Reading a nanobody interface on a Rhizobium TetR/AcrR regulator

A lysine stands among the hydrophobic side chains of one helix in the target, a TetR/AcrR family transcriptional regulator from Rhizobium. This helix, its neighbors and a short loop form the site for a nanobody binder. All structures and outcomes here are computed predictions, with no affinity measurements behind them.

Target sequence: MTEQSPKYVSTDTRRREIAAAVRALIVEKGIDGLRTRDVAARVGINIATLHYHVPSKEALLGLVMDTLQEEFIEQGQRVNQIALDPLGRLKLEIAEYKSLLVHKPDLLPLIEEIGKRARLDPLLEPKVRAMRINWHRRFVTILEEGRAAGQFRSTLDPEAGAHIVIGALVSFQYKPRHLLSLFDSVAEELIRSFTAAPI

Starting nanobody: QVQLVESGGGSVQAGGSLRLSCAASGYTSNDGYMAWFRQAPGKGDERVAVINTADGRTNYADSVKGRFTISQDNAKNTVYLQMNSLKPEDTALYYCASLNFLSEFEYEINWGQGTQVTVSS

Here is the predicted structure of the unmutated complex.
Amino acid sequence: MTEQSPKYVSTDTRRREIAAAVRALIVEKGIDGLRTRDVAARVGINIATLHYHVPSKEALLGLVMDTLQEEFIEQGQRVNQIALDPLGRLKLEIAEYKSLLVHKPDLLPLIEEIGKRARLDPLLEPKVRAMRINWHRRFVTILEEGRAAGQFRSTLDPEAGAHIVIGALVSFQYKPRHLLSLFDSVAEELIRSFTAAPI
Amino acid sequence: QVQLVESGGGSVQAGGSLRLSCAASGYTSNDGYMAWFRQAPGKGDERVAVINTADGRTNYADSVKGRFTISQDNAKNTVYLQMNSLKPEDTALYYCASLNFLSEFEYEINWGQGTQVTVSS
């Protein structure tokens, strides 16, 4: 058991500060322009302290992925504590993706760029895969529970349904911005395709 | 912006009752949830009760079922927690939360400051 101390709290805070600086520098300069010295300067720490935490560019990208995953899990936990029913939870997951598209336009491209590098990187690939699997699993769970509760049609395949939802949501990453006005109508069509038939 | 203000906390003997209020002001929505949480000393947060503000469906933590009742008064934009048969382990900071759909796929979460409930033996 490690000693309870300011060092532990400082270390986690420092990880998140480093990740935020890396995200900002990638937006400004691209992944290829990312340098550890610029990260250290942005955070206000010396290079030795940075190297202790993150010894390479790939480790910096891995830290970004780790902290993003932590943020997504924390947000999902807060929402799930308040939502009562699977349909409400589905709407909230869709709303969360819409919020990323609308309010954090740099984030999804950043994740995509890291994902491209991850295909051949044994440090990054498992982190990108885990994020993708966890997101998919959240939809599978919602659809399974909604089918069991009668909120979604009894013929729904939750695995296939999750792929359909994610595919439709991700497609908005590649549309011209003025077509974001279609988001709600596309999401409504998805929900109608999953719900029980009218009585 | 929704603002949530709790009231009705205080000290009571075991077996007693209290009624907490959570008044919402600012933007109001007919589609969402209101919930009561509590944080006891040295423990994490517990969702005590929740109500769907559109249809009135409720859910309770097992620890309070049969003793606590959540209700709403839409005319006053207020949610209540009636707490009966109080036990010393119910001692906590009680706070409310709202989750409001601003549109079908947009939402906002707001948290109150909380009101202290102390139950003595």
């Amino acid at each position: 058991m490690t000693e309870q101390s300011p060092k532990y709290v400082s270390t986690d805070t420092r990880r998140r500060e480093i990740a935020a600086a890396v995200r900002a520098l990638i937006v400004e300069k691209g992944i290829d322009g990312l340098r550890t010295r610029d990260v250290a300067a942005r955070v206000g720490i010396n290079i030795a302290t940075l190297h202790y935490h993150v010894p390479s560019k790939e480790a910096l990208l891995g830290l970004v992925m780790d902290t993003l995953q932590e943020e997504f899990i924390e947000q999902g936990q807060r929402v799930n504590q308040i939502a009562l029913d699977p349909l409400g939870r589905l709407k909230l997951e869709i709303a969360e993706y819409k919020s990323l598209l609308v309010h954090k336009p740099d984030l999804l491209p950043l994740i995509e760029e890291i994902g491209k590098r991850a295909r051949l990187d044994p440090l990054l690939e498992p982190k990108v895969r885990a994020m993708r699997i966890n997101w998919h699993r959240r939809f599978v769970t919602i659809l399974e529970e909604g089918r069991a509760a009668g909120q979604f049609r009894s013929t729904l395949d939750p695995e296939a349904g999750a792929h359909i939802v994610i595919g439709a949501l991700v497609s908005f990453q590649y549309k011209p911005r003025h077509l974001l006005s279609l988001f709600d109508s596309v999401a409504e069509e998805l929900i109608r395709s999953f719900t029980a038939a009218p009585i | 912006q929704v603002q949530l203000v709790e009231s009705g906390g205080g000290s009571v003997q075991a077996g007693g009752s209290l009624r907490l209020s959570c008044a919402a002001s600012g933007y109001t929505s007919n589609d969402g949830y209101m919930a009561w949480f509590r944080q006891a000393p040295g423990k994490g947060d517990e969702r005590v009760a929740v109500i769907n503000t559109a249809d009135g469906r409720t859910n309770y933590a097992d620890s309070v079922k049969g003793r606590f009742t959540i209700s709403q008064d839409n005319a006053k934009n207020t949610v209540y927690l009636q707490m009966n048969s109080l036990k010393p382990e119910d001692t906590a900071l009680y706070y409310c939360a709202s989750l409001n759909f601003l549109s079908e796929f947009e939402y906002e979460i707001n948290w109150g400051q909380g009101t202290q409930v102390t139950v003595s033996s």

Numbering runs sequentially along each chain, not by an antibody scheme. The lysine is target Lys91, and the nanobody meets it with CDR3 residues Phe101, Glu104 and Phe105. Nearby, binder Tyr107 covers target Val79, Leu92 and Ala95, while CDR1 Tyr33 lies along target Ile82, Ala83 and Leu84. Each candidate adds substitutions to the parent, the best design so far, and is compared with it.

The candidate p.Asn52Val/p.Tyr107Phe ranks about level with the parent, which stays. In CDR2, Val52 rests against target Leu84, which the asparagine only grazed. In CDR3, Phe107 keeps the ring contacts but lacks the hydroxyl that hydrogen-bonded to target Glu96, and binder Arg57 loses its salt bridge to target Asp85. Gains and losses may cancel.

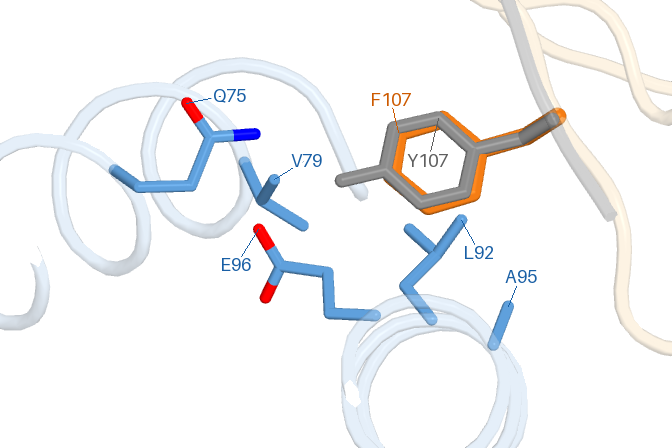
p.Tyr107Phe near target Val79, Leu92, Ala95 and Glu96, with the old side chain gray, the new one orange and target residues blue. Each close-up shows one of several predicted models, with close polar atoms joined by dashes; the text goes by what most predictions agree on, which may be fewer bonds.

With p.Glu104Tyr/p.Phe105Tyr, the design ranks lower and is dropped. Tyr104 still touches target Lys91 but cannot form a salt bridge. Phe105 had nestled among target Lys91, Ile94, Ala95, Asp184, Ala187, Glu188 and Ile191, whereas Tyr105 reaches only Phe183 and Asp184. This largely nonpolar pocket may have no room for a hydroxyl, and new salt bridges elsewhere apparently do not compensate.

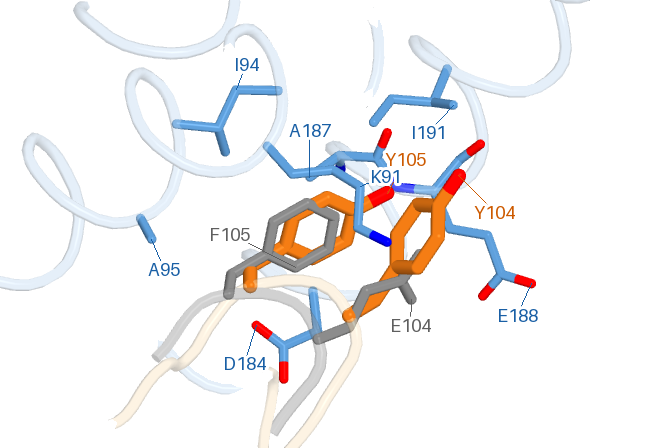
p.Glu104Tyr/p.Phe105Tyr with target Lys91, Ile94, Asp184 and Glu188.

The pair p.Tyr33Phe/p.Phe105Leu ranks far lower and is discarded. It removes the hydroxyl through which Tyr33 hydrogen-bonds to target Asp85, along with the ring in the pocket. The nanobody cannot be placed reliably, so there are no new contacts to interpret.

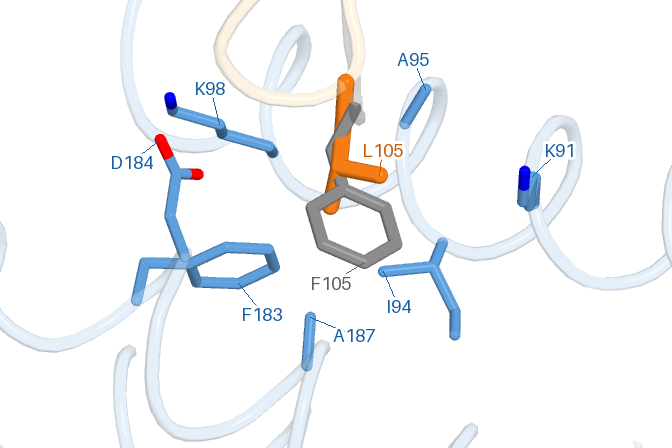
p.Phe105Leu with target Lys91, Ile94, Ala95 and Ala187.

Next, p.Thr53Ile/p.Glu104Lys is predicted to stabilize the complex and becomes the parent. Neither residue at CDR2 position 53 makes lasting contact. Glu104 paired with target Lys91 but sat close to the like-charged Glu188. Lys104 forms a salt bridge with that glutamate, while binder Asp31 takes over Lys91. Relief of repulsion is a plausible explanation, though Ile53 may also contribute.

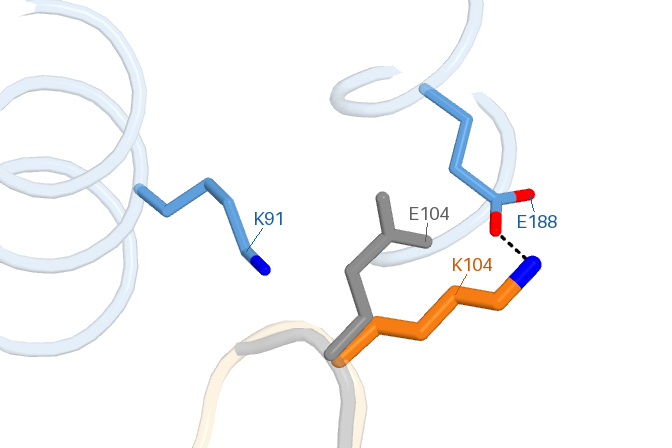
p.Glu104Lys with target Lys91 and Glu188.

The candidate p.Ser98Gly/p.Phe105Leu falls far below this parent and is set aside. Gly98, in CDR3, gives up a faint contact with target Ile82. Leu105 reaches target Ile94, Phe183, Asp184 and Ala187 but loses Lys91, Ala95, Glu188 and Ile191. Leucine seems too small to span the pocket, and glycine may also loosen the loop.

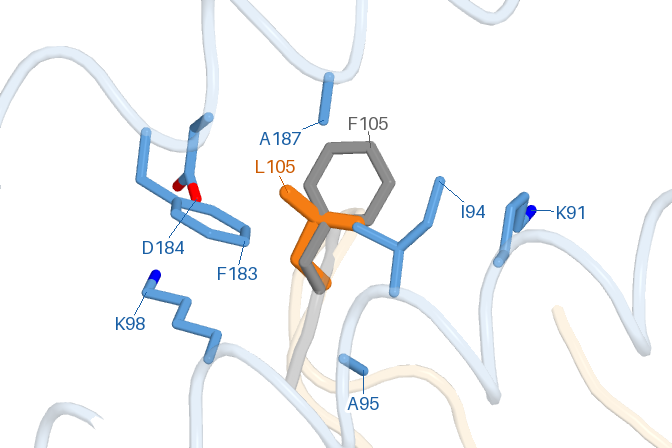
p.Phe105Leu with target Lys91, Ile94, Phe183 and Ala187.

For p.Asn59Val/p.Lys104His the ranking is essentially unchanged, and the parent is kept. CDR2 Val59 touches target Leu84 as the asparagine did. His104 trades the salt bridge to target Glu188 for hydrogen bonds involving target Asp184 and Lys98, the latter through backbone. Position 104 therefore seems to have more than one workable polar arrangement.

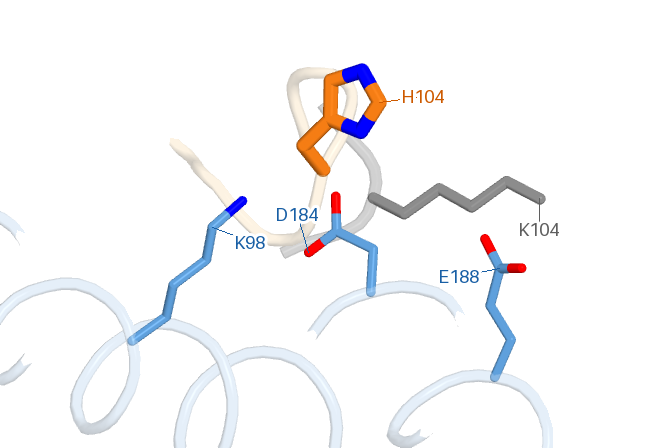
p.Lys104His with target Lys98, Asp184 and Glu188.

The triple p.Ala54Gly/p.Arg57Ser/p.Ile109Leu ranks higher and is carried forward. In CDR2, position 54 stays off the target, and Ser57 sheds the arginine's now marginal contacts with target Asp85 and Gln151. In CDR3, Leu109 only brushes target Ile82, where isoleucine lay against both Val79 and Ile82. These losses do not explain the gain. The nanobody may settle better overall, since its Ala35 and Val50 now meet target Ile82 and its Arg47 meets Gln81.

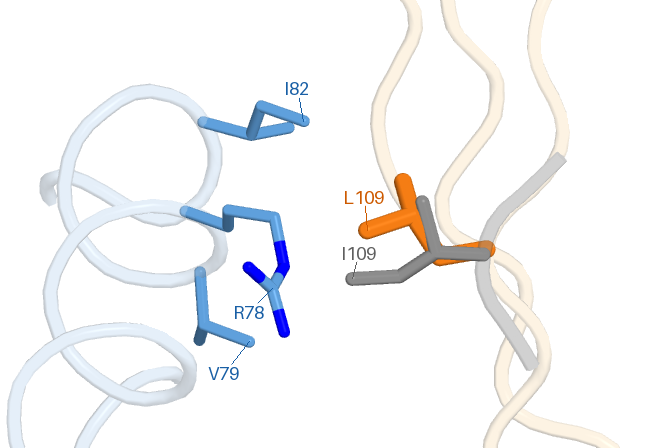
p.Ile109Leu with target Arg78, Val79 and Ile82.

A large destabilization is predicted for p.Tyr33Trp/p.Phe101Tyr/p.Phe105Leu, so the parent remains. Trp33 covers the target loop but loses the hydrogen bond to Asp85. Tyr101 keeps target Leu92 and leaves Lys91, while Leu105 again fills only part of the pocket. With the salt bridge from binder Asp31 also gone, Lys91 loses much of its company, which may add to the cost.

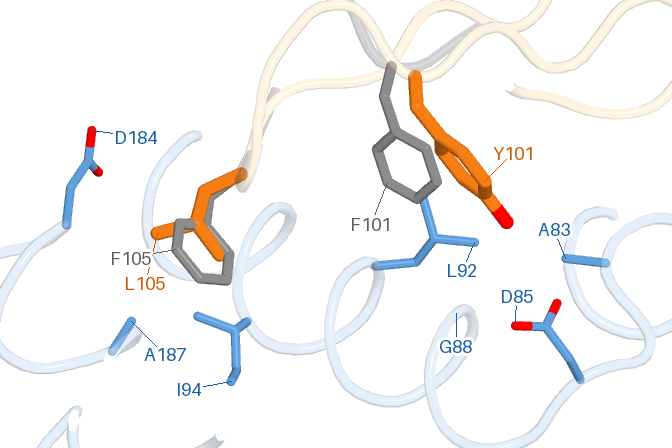
p.Phe101Tyr/p.Phe105Leu with target Gly88, Leu92, Ile94 and Ala187.

The candidate p.Tyr107Trp/p.Leu109Ile ranks much lower and is not kept. Trp107 still lies over target Val79, Leu92 and Ala95 but loses the tyrosine's hydrogen bonds to Gln75 and Glu96. Ile109 regains its earlier contacts. Because previous parents tolerated that isoleucine, and the Phe107 candidate held level without a hydroxyl, tryptophan's bulk is the likelier problem.

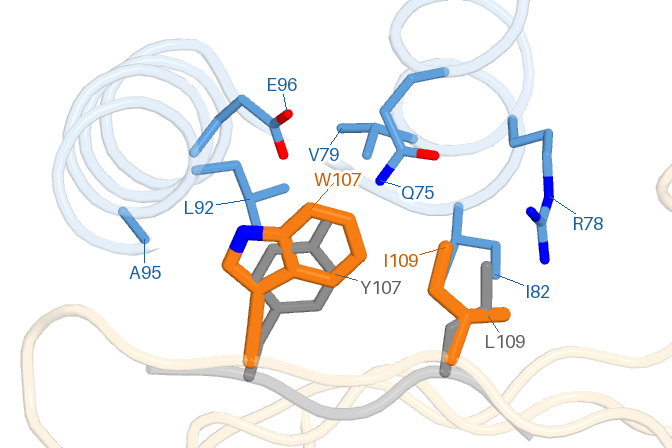
p.Tyr107Trp/p.Leu109Ile with target Gln75, Val79, Ile82 and Glu96.

Introducing p.Tyr33Val/p.Lys104Tyr drops the ranking sharply, leaving the parent in place. Val33 touches target Ile82 and Leu84 but cannot hydrogen-bond to Asp85. Tyr104 lies against target Glu188 without a charge to pair with it. Binder Val50 and Asn59 also lose contacts, suggesting a looser hold around the target loop.

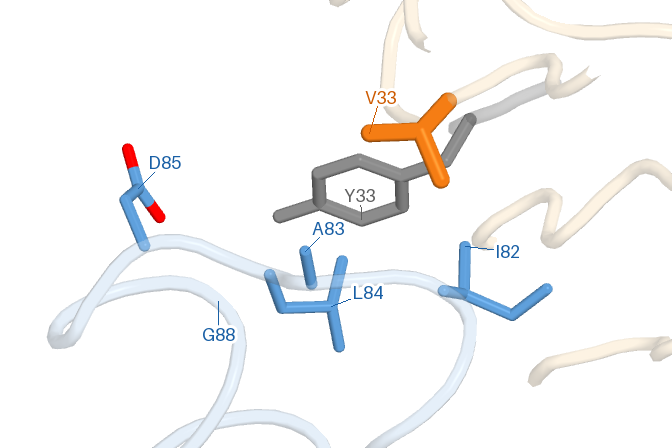
p.Tyr33Val with target Ile82, Leu84 and Asp85.

The combination p.Asp31Tyr/p.Leu99Val/p.Phe105Leu also ranks far lower and is abandoned. It removes the CDR1 charge paired with target Lys91, shortens the CDR3 side chain bridging target Ile82 and Leu92, and takes the ring from the pocket. No dependable binding arrangement emerges, so the cost cannot be apportioned.

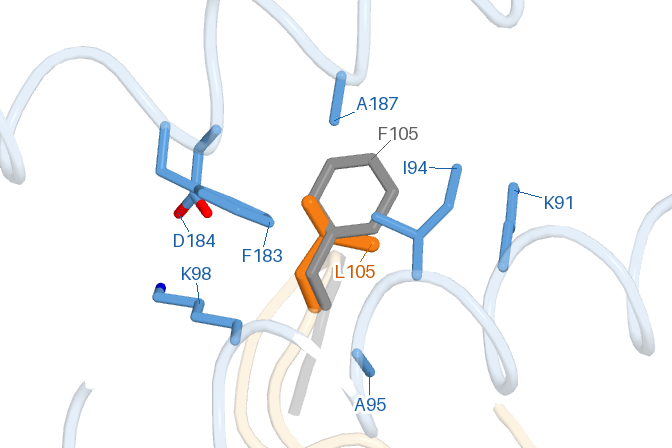
p.Phe105Leu with target Lys91, Ile94, Ala95 and Asp184.

The pair p.Tyr33Gly/p.Leu99Pro is predicted to destabilize the complex greatly and goes no further. Gly33 merely skims target Leu84, and Pro99 holds neither Ile82 nor Leu92. Binder Ala35 and Val50 also leave target Ile82. Much of the hydrophobic cover there is thus lost, and proline may distort CDR3 as well.

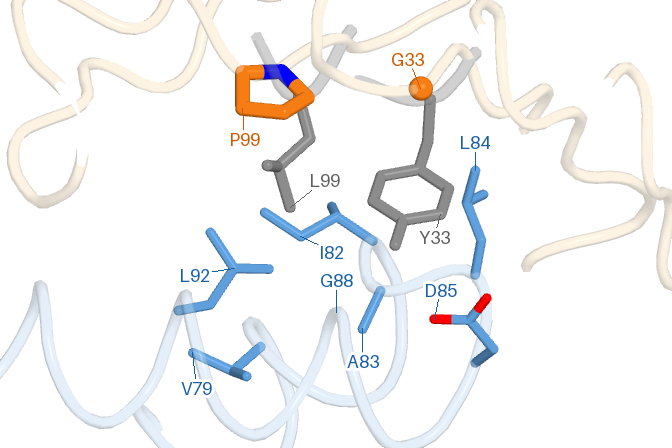
p.Tyr33Gly/p.Leu99Pro with target Ile82, Leu84, Asp85 and Leu92.

With p.Asn100Leu/p.Glu106Val, the design ranks higher and becomes the parent. CDR3 position 100 has no persistent target contact before or after. Val106 replaces a salt bridge to target Lys98 with nonpolar contact against the same residue. Exposed salt bridges often contribute little, and lysine's long carbon chain offers a hydrophobic surface. Still, Leu100 could act through loop shape, and neither substitution is tested alone.

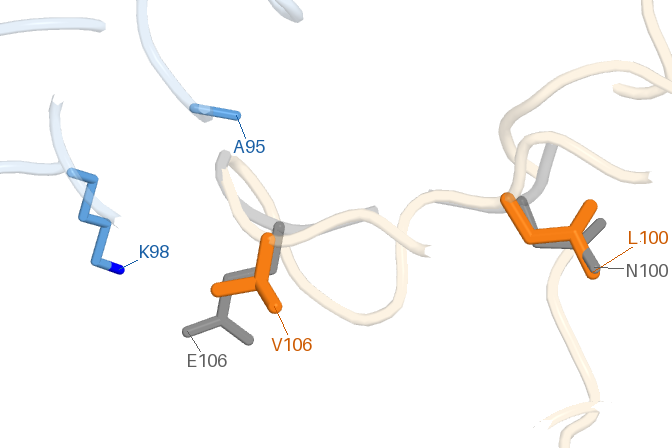
p.Asn100Leu/p.Glu106Val with target Ala95 and Lys98.

The triple p.Tyr33Thr/p.Phe101Val/p.Leu109Lys ranks well below the parent, a large drop, and is discarded. Thr33 retains only target Ile82, and Val101 no longer reaches Lys91 or Leu92. Lys109 leaves target Arg78 for Val79 and a salt bridge to Glu96. That new charge pair apparently cannot repay the loss of two aromatic rings.

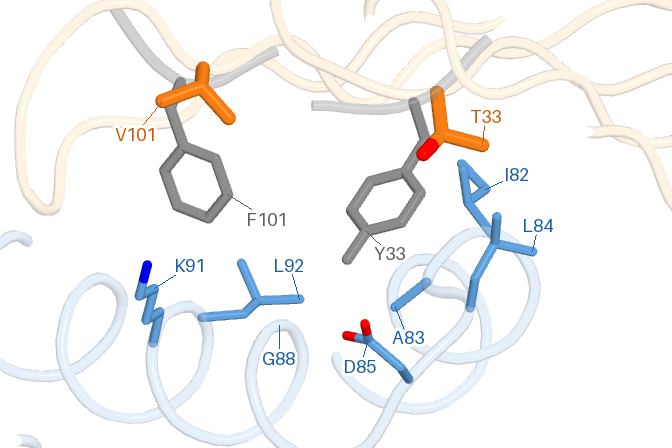
p.Tyr33Thr/p.Phe101Val with target Ile82, Asp85, Lys91 and Leu92.

The candidate p.Tyr33Phe/p.Tyr107Gln/p.Leu109Met ranks far lower, and the parent stands. It removes the hydroxyl facing target Asp85 and the ring over Val79, Leu92 and Ala95, and alters the side chain beside Arg78. The modelled placement is too uncertain to show which matters most.

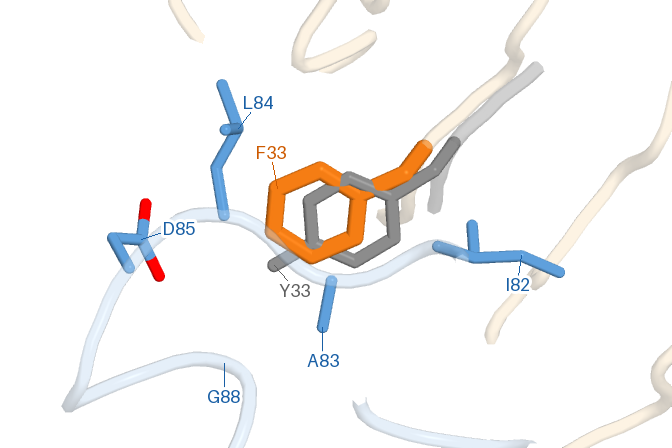
p.Tyr33Phe with target Ile82, Ala83, Leu84 and Asp85.

The best design overall carries p.Thr53Ile/p.Ala54Gly/p.Arg57Ser/p.Asn100Leu/p.Glu104Lys/p.Glu106Val/p.Ile109Leu. It ranks far higher than the start, and its interface is predicted with confidence.

Final nanobody: QVQLVESGGGSVQAGGSLRLSCAASGYTSNDGYMAWFRQAPGKGDERVAVINIGDGSTNYADSVKGRFTISQDNAKNTVYLQMNSLKPEDTALYYCASLLFLSKFVYELNWGQGTQVTVSS

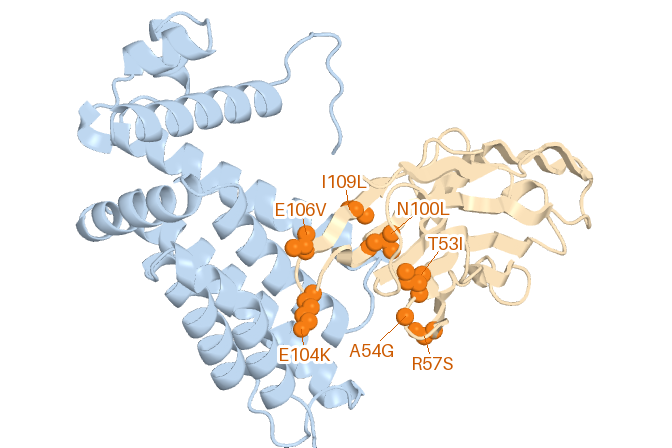
The final complex, with the target pale blue, the binder pale orange and side chains that differ from the start as orange spheres.

For this target, the predictions favor a binder built around aromatic side chains. Phe105 fills the pocket lined by target Ile94, Ala95, Ala187 and Ile191, and Phe101 covers Lys91 and Leu92. Tyr33 lies against the target loop and hydrogen-bonds to Asp85, while position 107 suits tyrosine, or perhaps phenylalanine, over target Val79 and Leu92. Binder Leu99, Ala35, Phe37 and Val50 supply hydrophobic cover for target Ile82. At the rim, the favored pattern is Asp31 opposite target Lys91, lysine or histidine at 104 near the target's acidic residues, and valine at 106 beside target Lys98.

The predictions argue against replacing Tyr33 or Phe105, altering Leu99 or Phe101, putting tryptophan or glutamine at 107, and leaving an acid beside target Glu188. Because substitutions always come in groups, the recurring losses at binder positions 33 and 105 are the firmest of these warnings.